The target is a STAS domain-containing protein.

Target sequence: MAARKAAEATLKLSPVLDLNEASALHGKLMTLRGAPLSVDASEVERIGALCAQVLMAGAKSWEEDGKPFGFARVSDAFDKTMKLIGVDIDHLLPKEMQK

Starting binder sequence: SNILVEVRVKAAEEILQEKKDAGEDGSEDAKKLKAAVDRLAELNEGGDDSPEVNAEMDRLADKIFLLQVKLGTLYQFAEKVHKKLQ

Predicted starting complex, target first:
Amino acid sequence: MAARKAAEATLKLSPVLDLNEASALHGKLMTLRGAPLSVDASEVERIGALCAQVLMAGAKSWEEDGKPFGFARVSDAFDKTMKLIGVDIDHLLPKEMQK
Amino acid sequence: SNILVEVRVKAAEEILQEKKDAGEDGSEDAKKLKAAVDRLAELNEGGDDSPEVNAEMDRLADKIFLLQVKLGTLYQFAEKVHKKLQ
């Protein structure tokens, strides 16, 4: 069992996260998988459903790995969109998950 | 991006089938969801990679996402997508 502390990776999200960005985002997450991850959403101006879904799937993958996944900073636009759709950004899951 | 769209379409189709099996597919939002999913699947199968088609697919993906928020199925949808992406 390795006792060394895995270096935390950082992923900075693009200002516009639409369909064209979804594959690149997914690929970056696949590359970073295996280490704690800090996502920087401070520059996000708009996020579309495909990219939101990729982030939700990524958070689940890190949870399965037992590795931290979180947001270091979020823009106002990102926060408002997540709240509008009822996603808890601490867990990136719908609020109905309590049951 | 084509595979990501396909995964979301298949997951949404499963949600729609579950609604139908439960007798819950008659609401306006469920009908709108089915129409949006069917249209997105059609565009994805067509394979047209033009900026215009990609923009329309992006709008449909957003509509599908928001309709699932309204229907209370977003968690089920997210779980199905995650399972298919593994």
């Amino acid at each position: 069992m390795a006792a060394r502390k895995a270096a935390e990776a950082t992923l900075k999200l693009s200002p516009v996260l639409d369909l064209n960005e979804a594959s690149a985002l997914h690929g970056k997450l696949m590359t970073l998988r295996g280490a704690p991850l800090s996502v920087d959403a401070s520059e996000v101006e708009r996020i579309g459903a495909l990219c939101a879904q990729v982030l939700m799937a990524g958070a689940k993958s890190w949870e399965e790995d037992g590795k931290p996944f979180g947001f270091a900073r979020v823009s106002d636009a990102f926060d408002k969109t997540m709240k509008l759709i009822g996603v808890d950004i601490d867990h990136l899951l719908p609020k109905e998950m309590q049951k | 991006s084509n595979i990501l769209v396909e995964v979301r379409v298949k997951a949404a189709e499963e949600i729609l089938q579950e609604k139908k099996d439960a007798g819950e597919d008659g609401s306006e939002d469920a009908k709108k969801l089915k129409a949006a999913v069917d249209r997105l699947a059609e565009l994805n199968e067509g394979g047209d990679d033009s900026p215009e088609v990609n923009a329309e697919m992006d709008r449909l993906a957003d509509k599908i996402f928001l309709l699932q928020v309204k229907l209370g199925t977003l968690y089920q949808f997210a779980e199905k997508v995650h399972k298919k992406l593994q």

All structures here are computed, not measured, as is every verdict on whether an edit strengthens, weakens or preserves binding.

The first design changes tyrosine 75 to alanine in the binder's fourth helix, and the predicted effect is strongly positive. The starting binder cannot be placed reliably on the target, whereas this one settles with Ala75 against the target's Pro94. The tyrosine ring probably takes up more room than this loop of the target allows, while a methyl group lets the helix come close. This design becomes the parent, on which further edits are made.

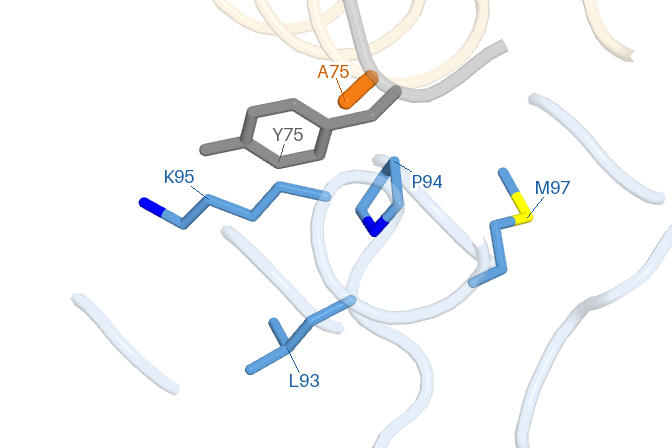
Tyrosine 75 to alanine, with the old side chain in gray, the new one in orange, and target residues Leu93, Pro94, Lys95 and Met97 in blue. These views use one predicted model apiece and draw its polar contacts as dashes; the description keeps to bonds found in a majority of the models.

Leucine 66 to valine, in the third helix, is predicted to be harmless but brings no clear gain, so the parent stays as it is. Leu66 only grazes the target's Ile85, and valine brushes Leu84 and Ile85 just as lightly, while the binder's Phe65 picks up the target's Gln53. Either aliphatic side chain seems adequate for so marginal a contact.

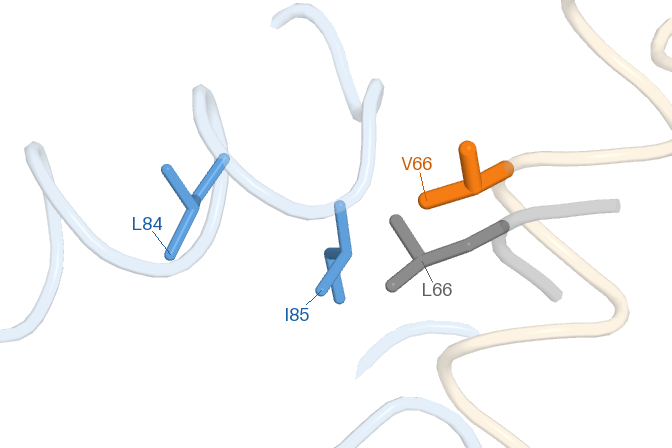
Leucine 66 to valine, beside target residues Leu84 and Ile85.

In the first helix, valine 5 to alanine is strongly disfavored by the calculation. Val5 rests on the target's Leu50 in the parent, and with alanine no dependable binding mode emerges. Trimming the side chain may weaken that hydrophobic contact, the binder's own packing, or both.

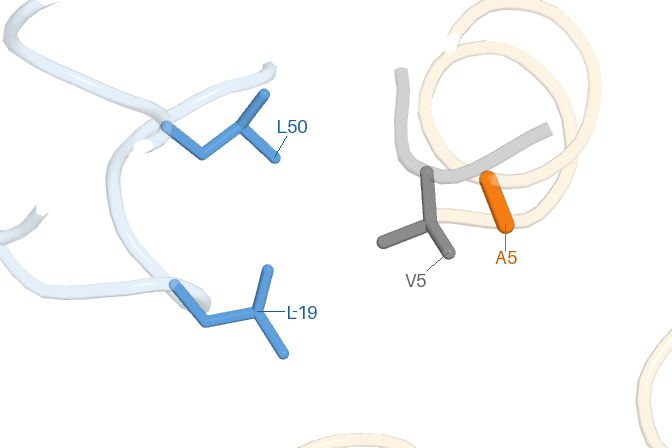
Valine 5 to alanine, with target residues Leu19 and Leu50.

Histidine 82 to arginine, in the fourth helix, is predicted to be very harmful. His82 nestles against the target's Lys60, Ser61 and Glu64, hydrogen bonding to Glu64 and the backbone of Ala57. Arginine could in principle pair with the glutamate, but this design has no well-defined position on the target. A long, flexible cation is probably a poor replacement for a compact ring so near Lys60.

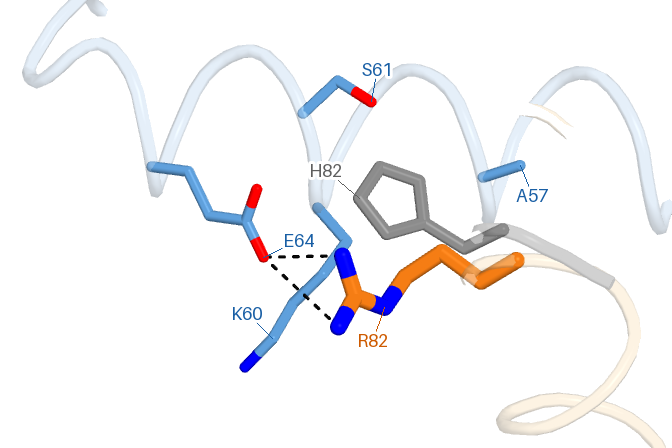
Histidine 82 to arginine, with target residues Ala57, Lys60, Ser61 and Glu64.

A turn earlier on that helix, glutamate 79 to glutamine has a negative predicted effect. Glu79 just reaches the target's Lys60, whereas glutamine makes no lasting contact, and the binder's Phe65 also leaves the target's Ala52. Since the two side chains are nearly the same size, the likely loss is the attraction between carboxylate and lysine, which does not require tight packing.

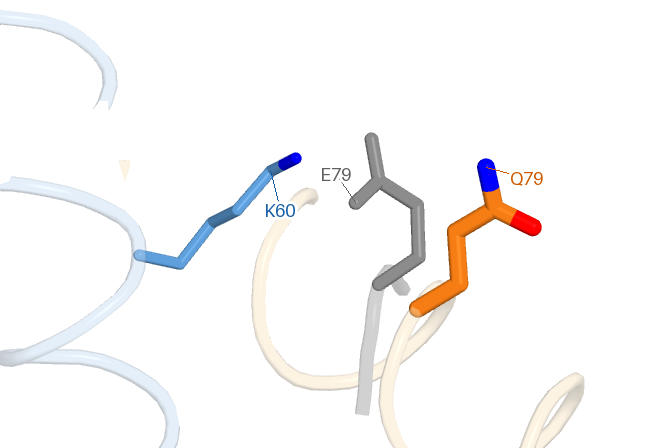
Glutamate 79 to glutamine, near the target's Lys60.

The design with valine 81 to alanine, also in the fourth helix, is inferior to the parent by the score. Val81 leans on the target's Gln53, and alanine gives up that contact. Elsewhere, binder residues Leu4, Asn54 and Phe65 engage the target's His26, Asn20 and Gln53 respectively, while Val5 and Ala61 come off its Leu50. The new contacts apparently do not repay the lost packing.

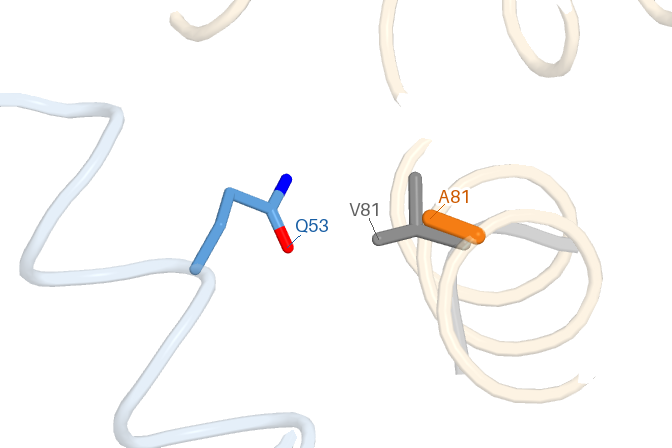
Valine 81 to alanine, beside the target's Gln53.

Valine 81 to isoleucine is predicted to be very harmful. Isoleucine still meets the target's Gln53, but the binder's Val5 trades Leu50 for Leu19 on the target, and its Leu4 gains Ser23 and His26. Binder residues Ala61 and Phe65 lose the target's Leu50 and Ala52. Both a smaller and a larger side chain thus disturb the packing around Leu50, which suggests that valine's size helps set how the helices sit.

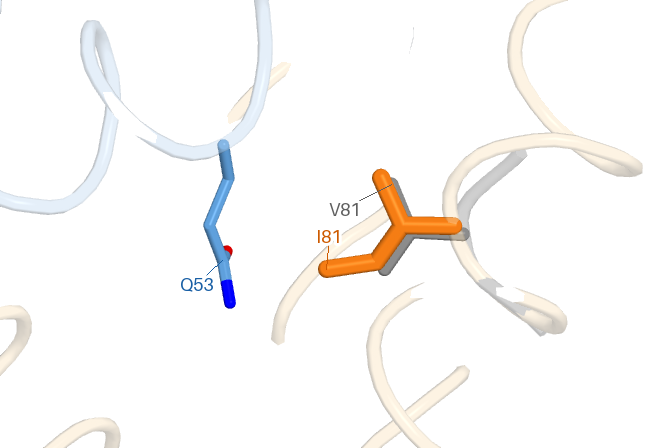
Valine 81 to isoleucine, beside the target's Gln53.

For aspartate 58 to glutamine, in the third helix, the predicted effect is strongly negative. Asp58 lies against the target's Asp18 and Leu19 and hydrogen bonds to the Leu19 backbone. Glutamine keeps the interactions with Leu19 and removes the close approach of like charges, which might be expected to help. Packing on Asp18 is lost, as is that of the binder's Ala61 on the target's Leu50, but these losses hardly explain so large a penalty.

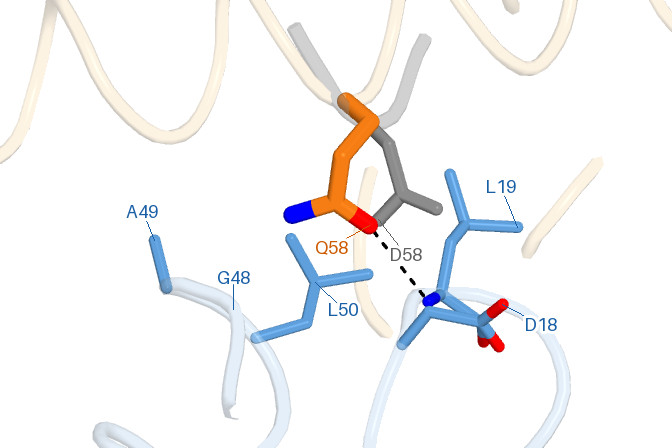
Aspartate 58 to glutamine, with target residues Asp18, Leu19, Gly48, Ala49 and Leu50.

Next door, methionine 57 to tryptophan is heavily disfavored by the calculation. Met57 sits against the target's Leu19, and with tryptophan the complex can no longer be modelled with confidence. Methionine can bend to fit around a leucine, whereas the broad, rigid indole presumably finds no room.

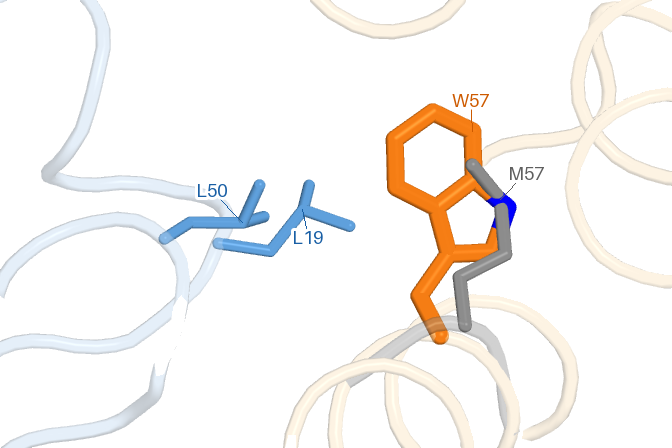
Methionine 57 to tryptophan, overlaid on the parent's pose, with target residues Leu19 and Leu50.

Glycine 72 to leucine, in the loop before the fourth helix, gives a design that is far inferior by the score. Gly72 makes only glancing contact with the target's Gln98, yet the leucine design has no reliable placement. Glycine allows backbone angles that other residues resist, and the turn may depend on them.

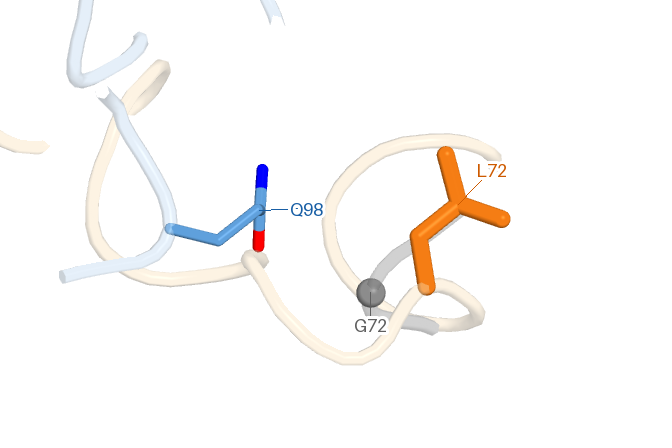
Glycine 72 to leucine, overlaid on the parent's pose, near the target's Gln98.

Back in the first helix, leucine 4 to phenylalanine is predicted to be very harmful. Leu4 touches the target's Val54, and the ring keeps that contact while spreading over Ala22, Ser23 and His26. However, the binder's Phe65 and Val69 part from the target's Ala52 and Ile85. Extra bulk here may lever another part of the interface out of place.

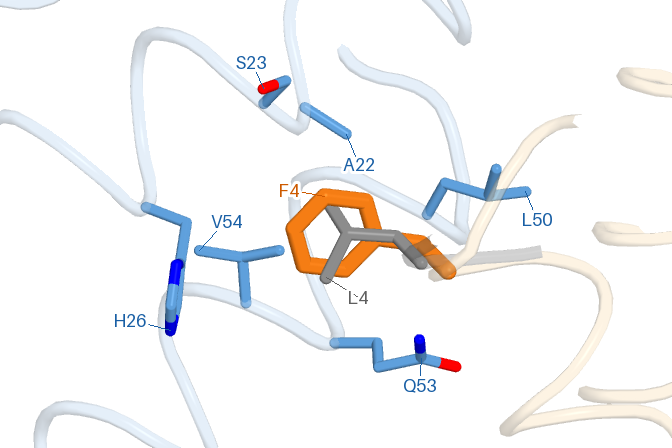
Leucine 4 to phenylalanine, with target residues including Ala22, Ser23, His26 and Val54.

At the binder's C terminus, glutamine 86 to tyrosine has a large negative predicted effect. Gln86 hydrogen bonds to the target's Glu64, whereas tyrosine lies across Met30, Arg33, Ala57, Gly58 and Ser61. Other changes look attractive, including a salt bridge from the binder's Glu79 to the target's Lys60. The lost hydrogen bond may matter, but the contacts do not readily account for the outcome.

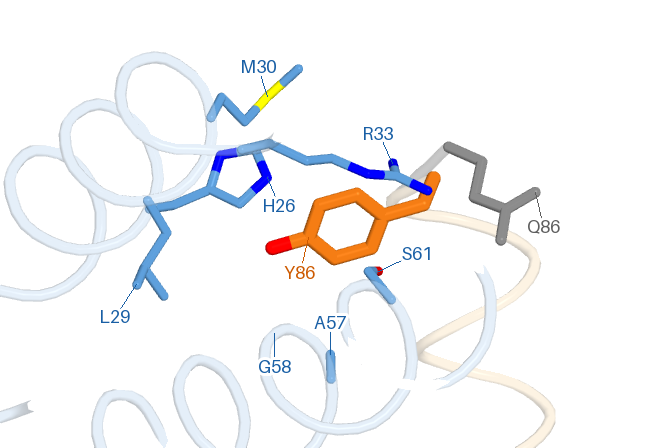
Glutamine 86 to tyrosine, with target residues including Met30, Arg33, Ala57, Gly58 and Ser61.

Glycine 72 to histidine is strongly disfavored by the calculation. As with leucine, a faint contact with the target's Gln98 gives way to a complex with no settled geometry. That a polar ring and an aliphatic chain fare alike supports the idea that this loop needs glycine's flexibility or small size.

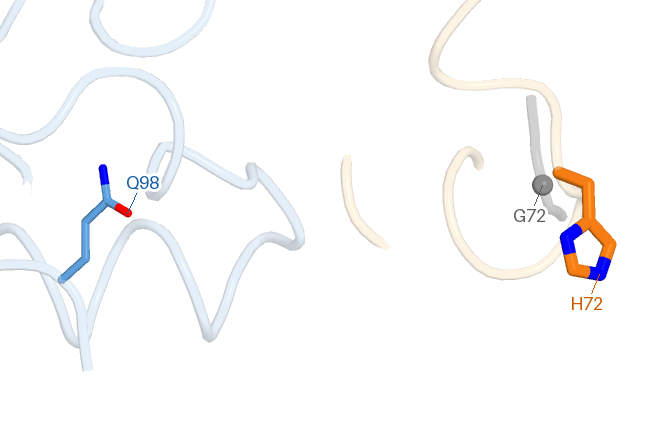
Glycine 72 to histidine, near the target's Gln98.

Histidine 82 to asparagine is predicted to be highly harmful. The parent's hydrogen bonds to the target's Ala57 and Glu64 have no counterpart to inspect, because this design does not dock convincingly. Asparagine can mimic some of histidine's hydrogen bonding, so the result, like that for arginine, suggests that the ring's shape and reach matter too.

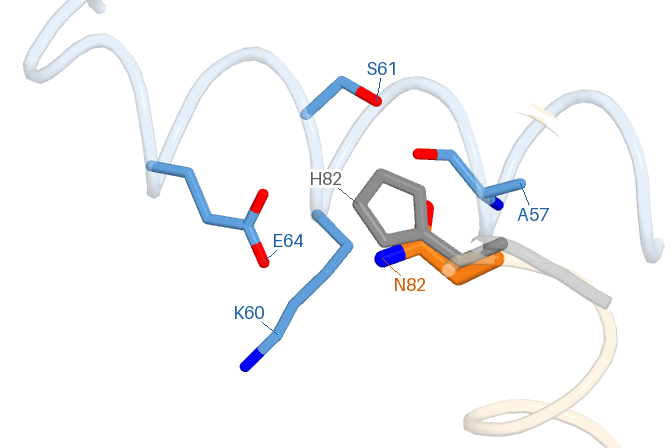
Histidine 82 to asparagine, with target residues Ala57, Lys60, Ser61 and Glu64.

Arginine 8 to tyrosine, in the first helix, is strongly favored by the calculation. Arg8 runs along the target's Leu50 and Gln53 and hydrogen bonds to the latter. Tyrosine forgoes that bond but covers Ala49 as well, and a neutral aromatic ring plausibly suits this largely nonpolar patch better than a charge does.

The surroundings adjust too. The binder's Asn2 gains a hydrogen bond to the target's Leu19 backbone, its Leu4 meets Ser23, and its Phe65 exchanges Ala52 for Gln53. Binder residues Val5 and Ala61 leave the target's Leu50, so those contacts appear dispensable with Tyr8 present. This design, carrying Tyr8 and Ala75, becomes the parent.

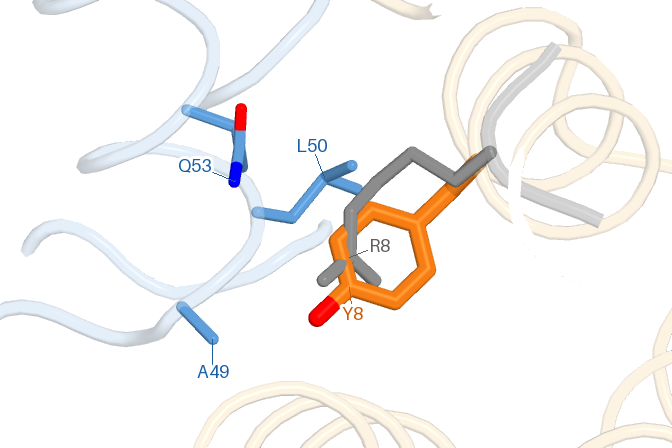
Arginine 8 to tyrosine, with target residues Ala49, Leu50 and Gln53.

On this parent, leucine 4 to glutamate has an essentially neutral predicted effect. Leu4 now contacts the target's Ala22, Ser23 and Leu50. Glutamate keeps these, reaches His26, and hydrogen bonds to Ser23 and His26, while the binder's Asp62 forms a salt bridge with the target's Arg46. In exchange, the binder's Asn2 loses its hydrogen bond and Tyr8 slips off the target's Ala49 and Gln53. Gains and losses seem to cancel, and the parent keeps leucine.

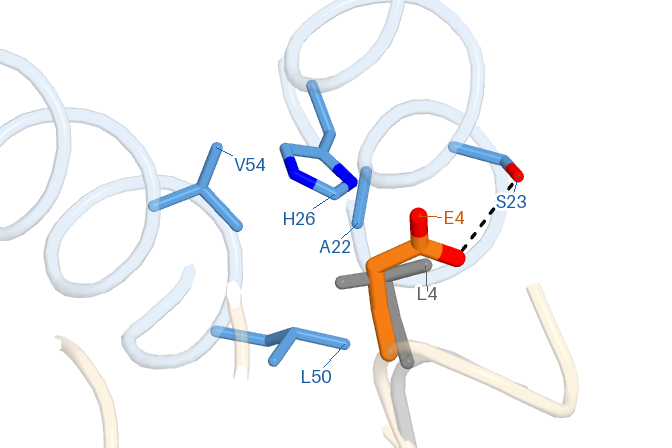
Leucine 4 to glutamate, with target residues Ala22, Ser23, His26, Leu50 and Val54.

The design with leucine 4 to arginine is much inferior by the score. Arginine retains leucine's partners and adds a hydrogen bond to the target's His26, and the binder's His82 regains its bonds to the target's Ala57 and Glu64. Nothing in these contacts explains the drop. Taken with phenylalanine and glutamate, it may mean that the site accepts only medium-sized side chains.

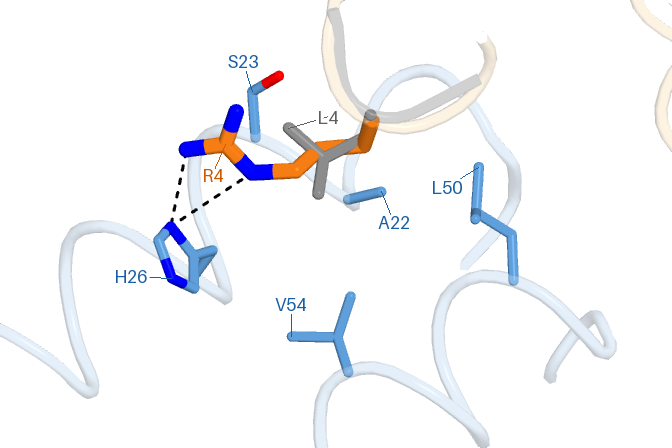
Leucine 4 to arginine, with target residues Ala22, Ser23, His26, Leu50 and Val54.

Aspartate 58 to valine is predicted to be harmful. Valine still touches the target's Leu19, but its side chain cannot hydrogen bond to the backbone there and no longer meets Asp18. The binder's Leu85 also loses the target's Val54. As with glutamine, removing the charge brings no net benefit, so aspartate's fit against this loop seems to outweigh any repulsion.

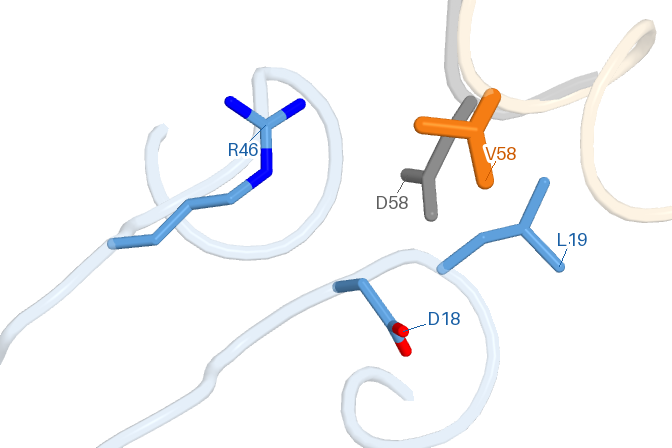
Aspartate 58 to valine, with target residues Asp18, Leu19 and Arg46.

Histidine 82 to glutamate is disfavored by the calculation. In the current parent, His82 rests on the target's Ala57 and Lys60 and hydrogen bonds to Ser61. Glutamate preserves the packing but loses that bond and brings a negative charge close to the target's Glu64, both likely costs. The binder's Tyr8 also loses touch with the target's Ala49.

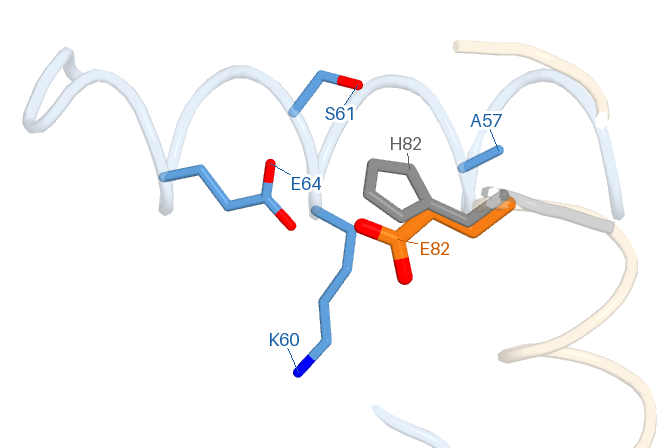
Histidine 82 to glutamate, with target residues Ala57, Lys60, Ser61 and Glu64.

The best design of the series combines tyrosine 75 to alanine with arginine 8 to tyrosine. It is far superior to the start by the score, and its interface is predicted with confidence.

Final binder sequence: SNILVEVYVKAAEEILQEKKDAGEDGSEDAKKLKAAVDRLAELNEGGDDSPEVNAEMDRLADKIFLLQVKLGTLAQFAEKVHKKLQ

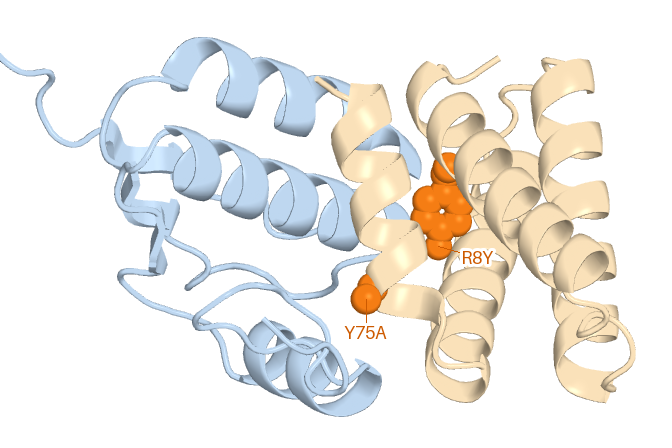
The whole final complex, with the target in pale blue, the binder in pale orange, and the edited side chains Tyr8 and Ala75 as orange spheres.

The predictions favor a binder that covers the target's Ala49, Leu50 and Gln53 with aromatic side chains, supplied here by Tyr8, Phe65 and Phe77. At the target's Leu19 they favor flexible Met57 and hydrogen-bonding Asp58, despite the like charge nearby. Along the target helix bearing Lys60, Ser61 and Glu64, the preferred binder residues are polar: an acid at 79, histidine at 82 and glutamine at 86. Binder position 75 does better small, where it and Leu74 meet the target loop holding Pro94 and Met97.

Elsewhere on the binder, the calculations favor valine at 5 and 81 and glycine at 72, and they accept leucine or glutamate at 4 and leucine or valine at 66. They argue against added bulk at 4, 57, 72, 81 and 86, and against replacing His82. They also caution against judging an edit by its new contacts alone, since several side chains that touch more of this target are predicted to make the design much worse.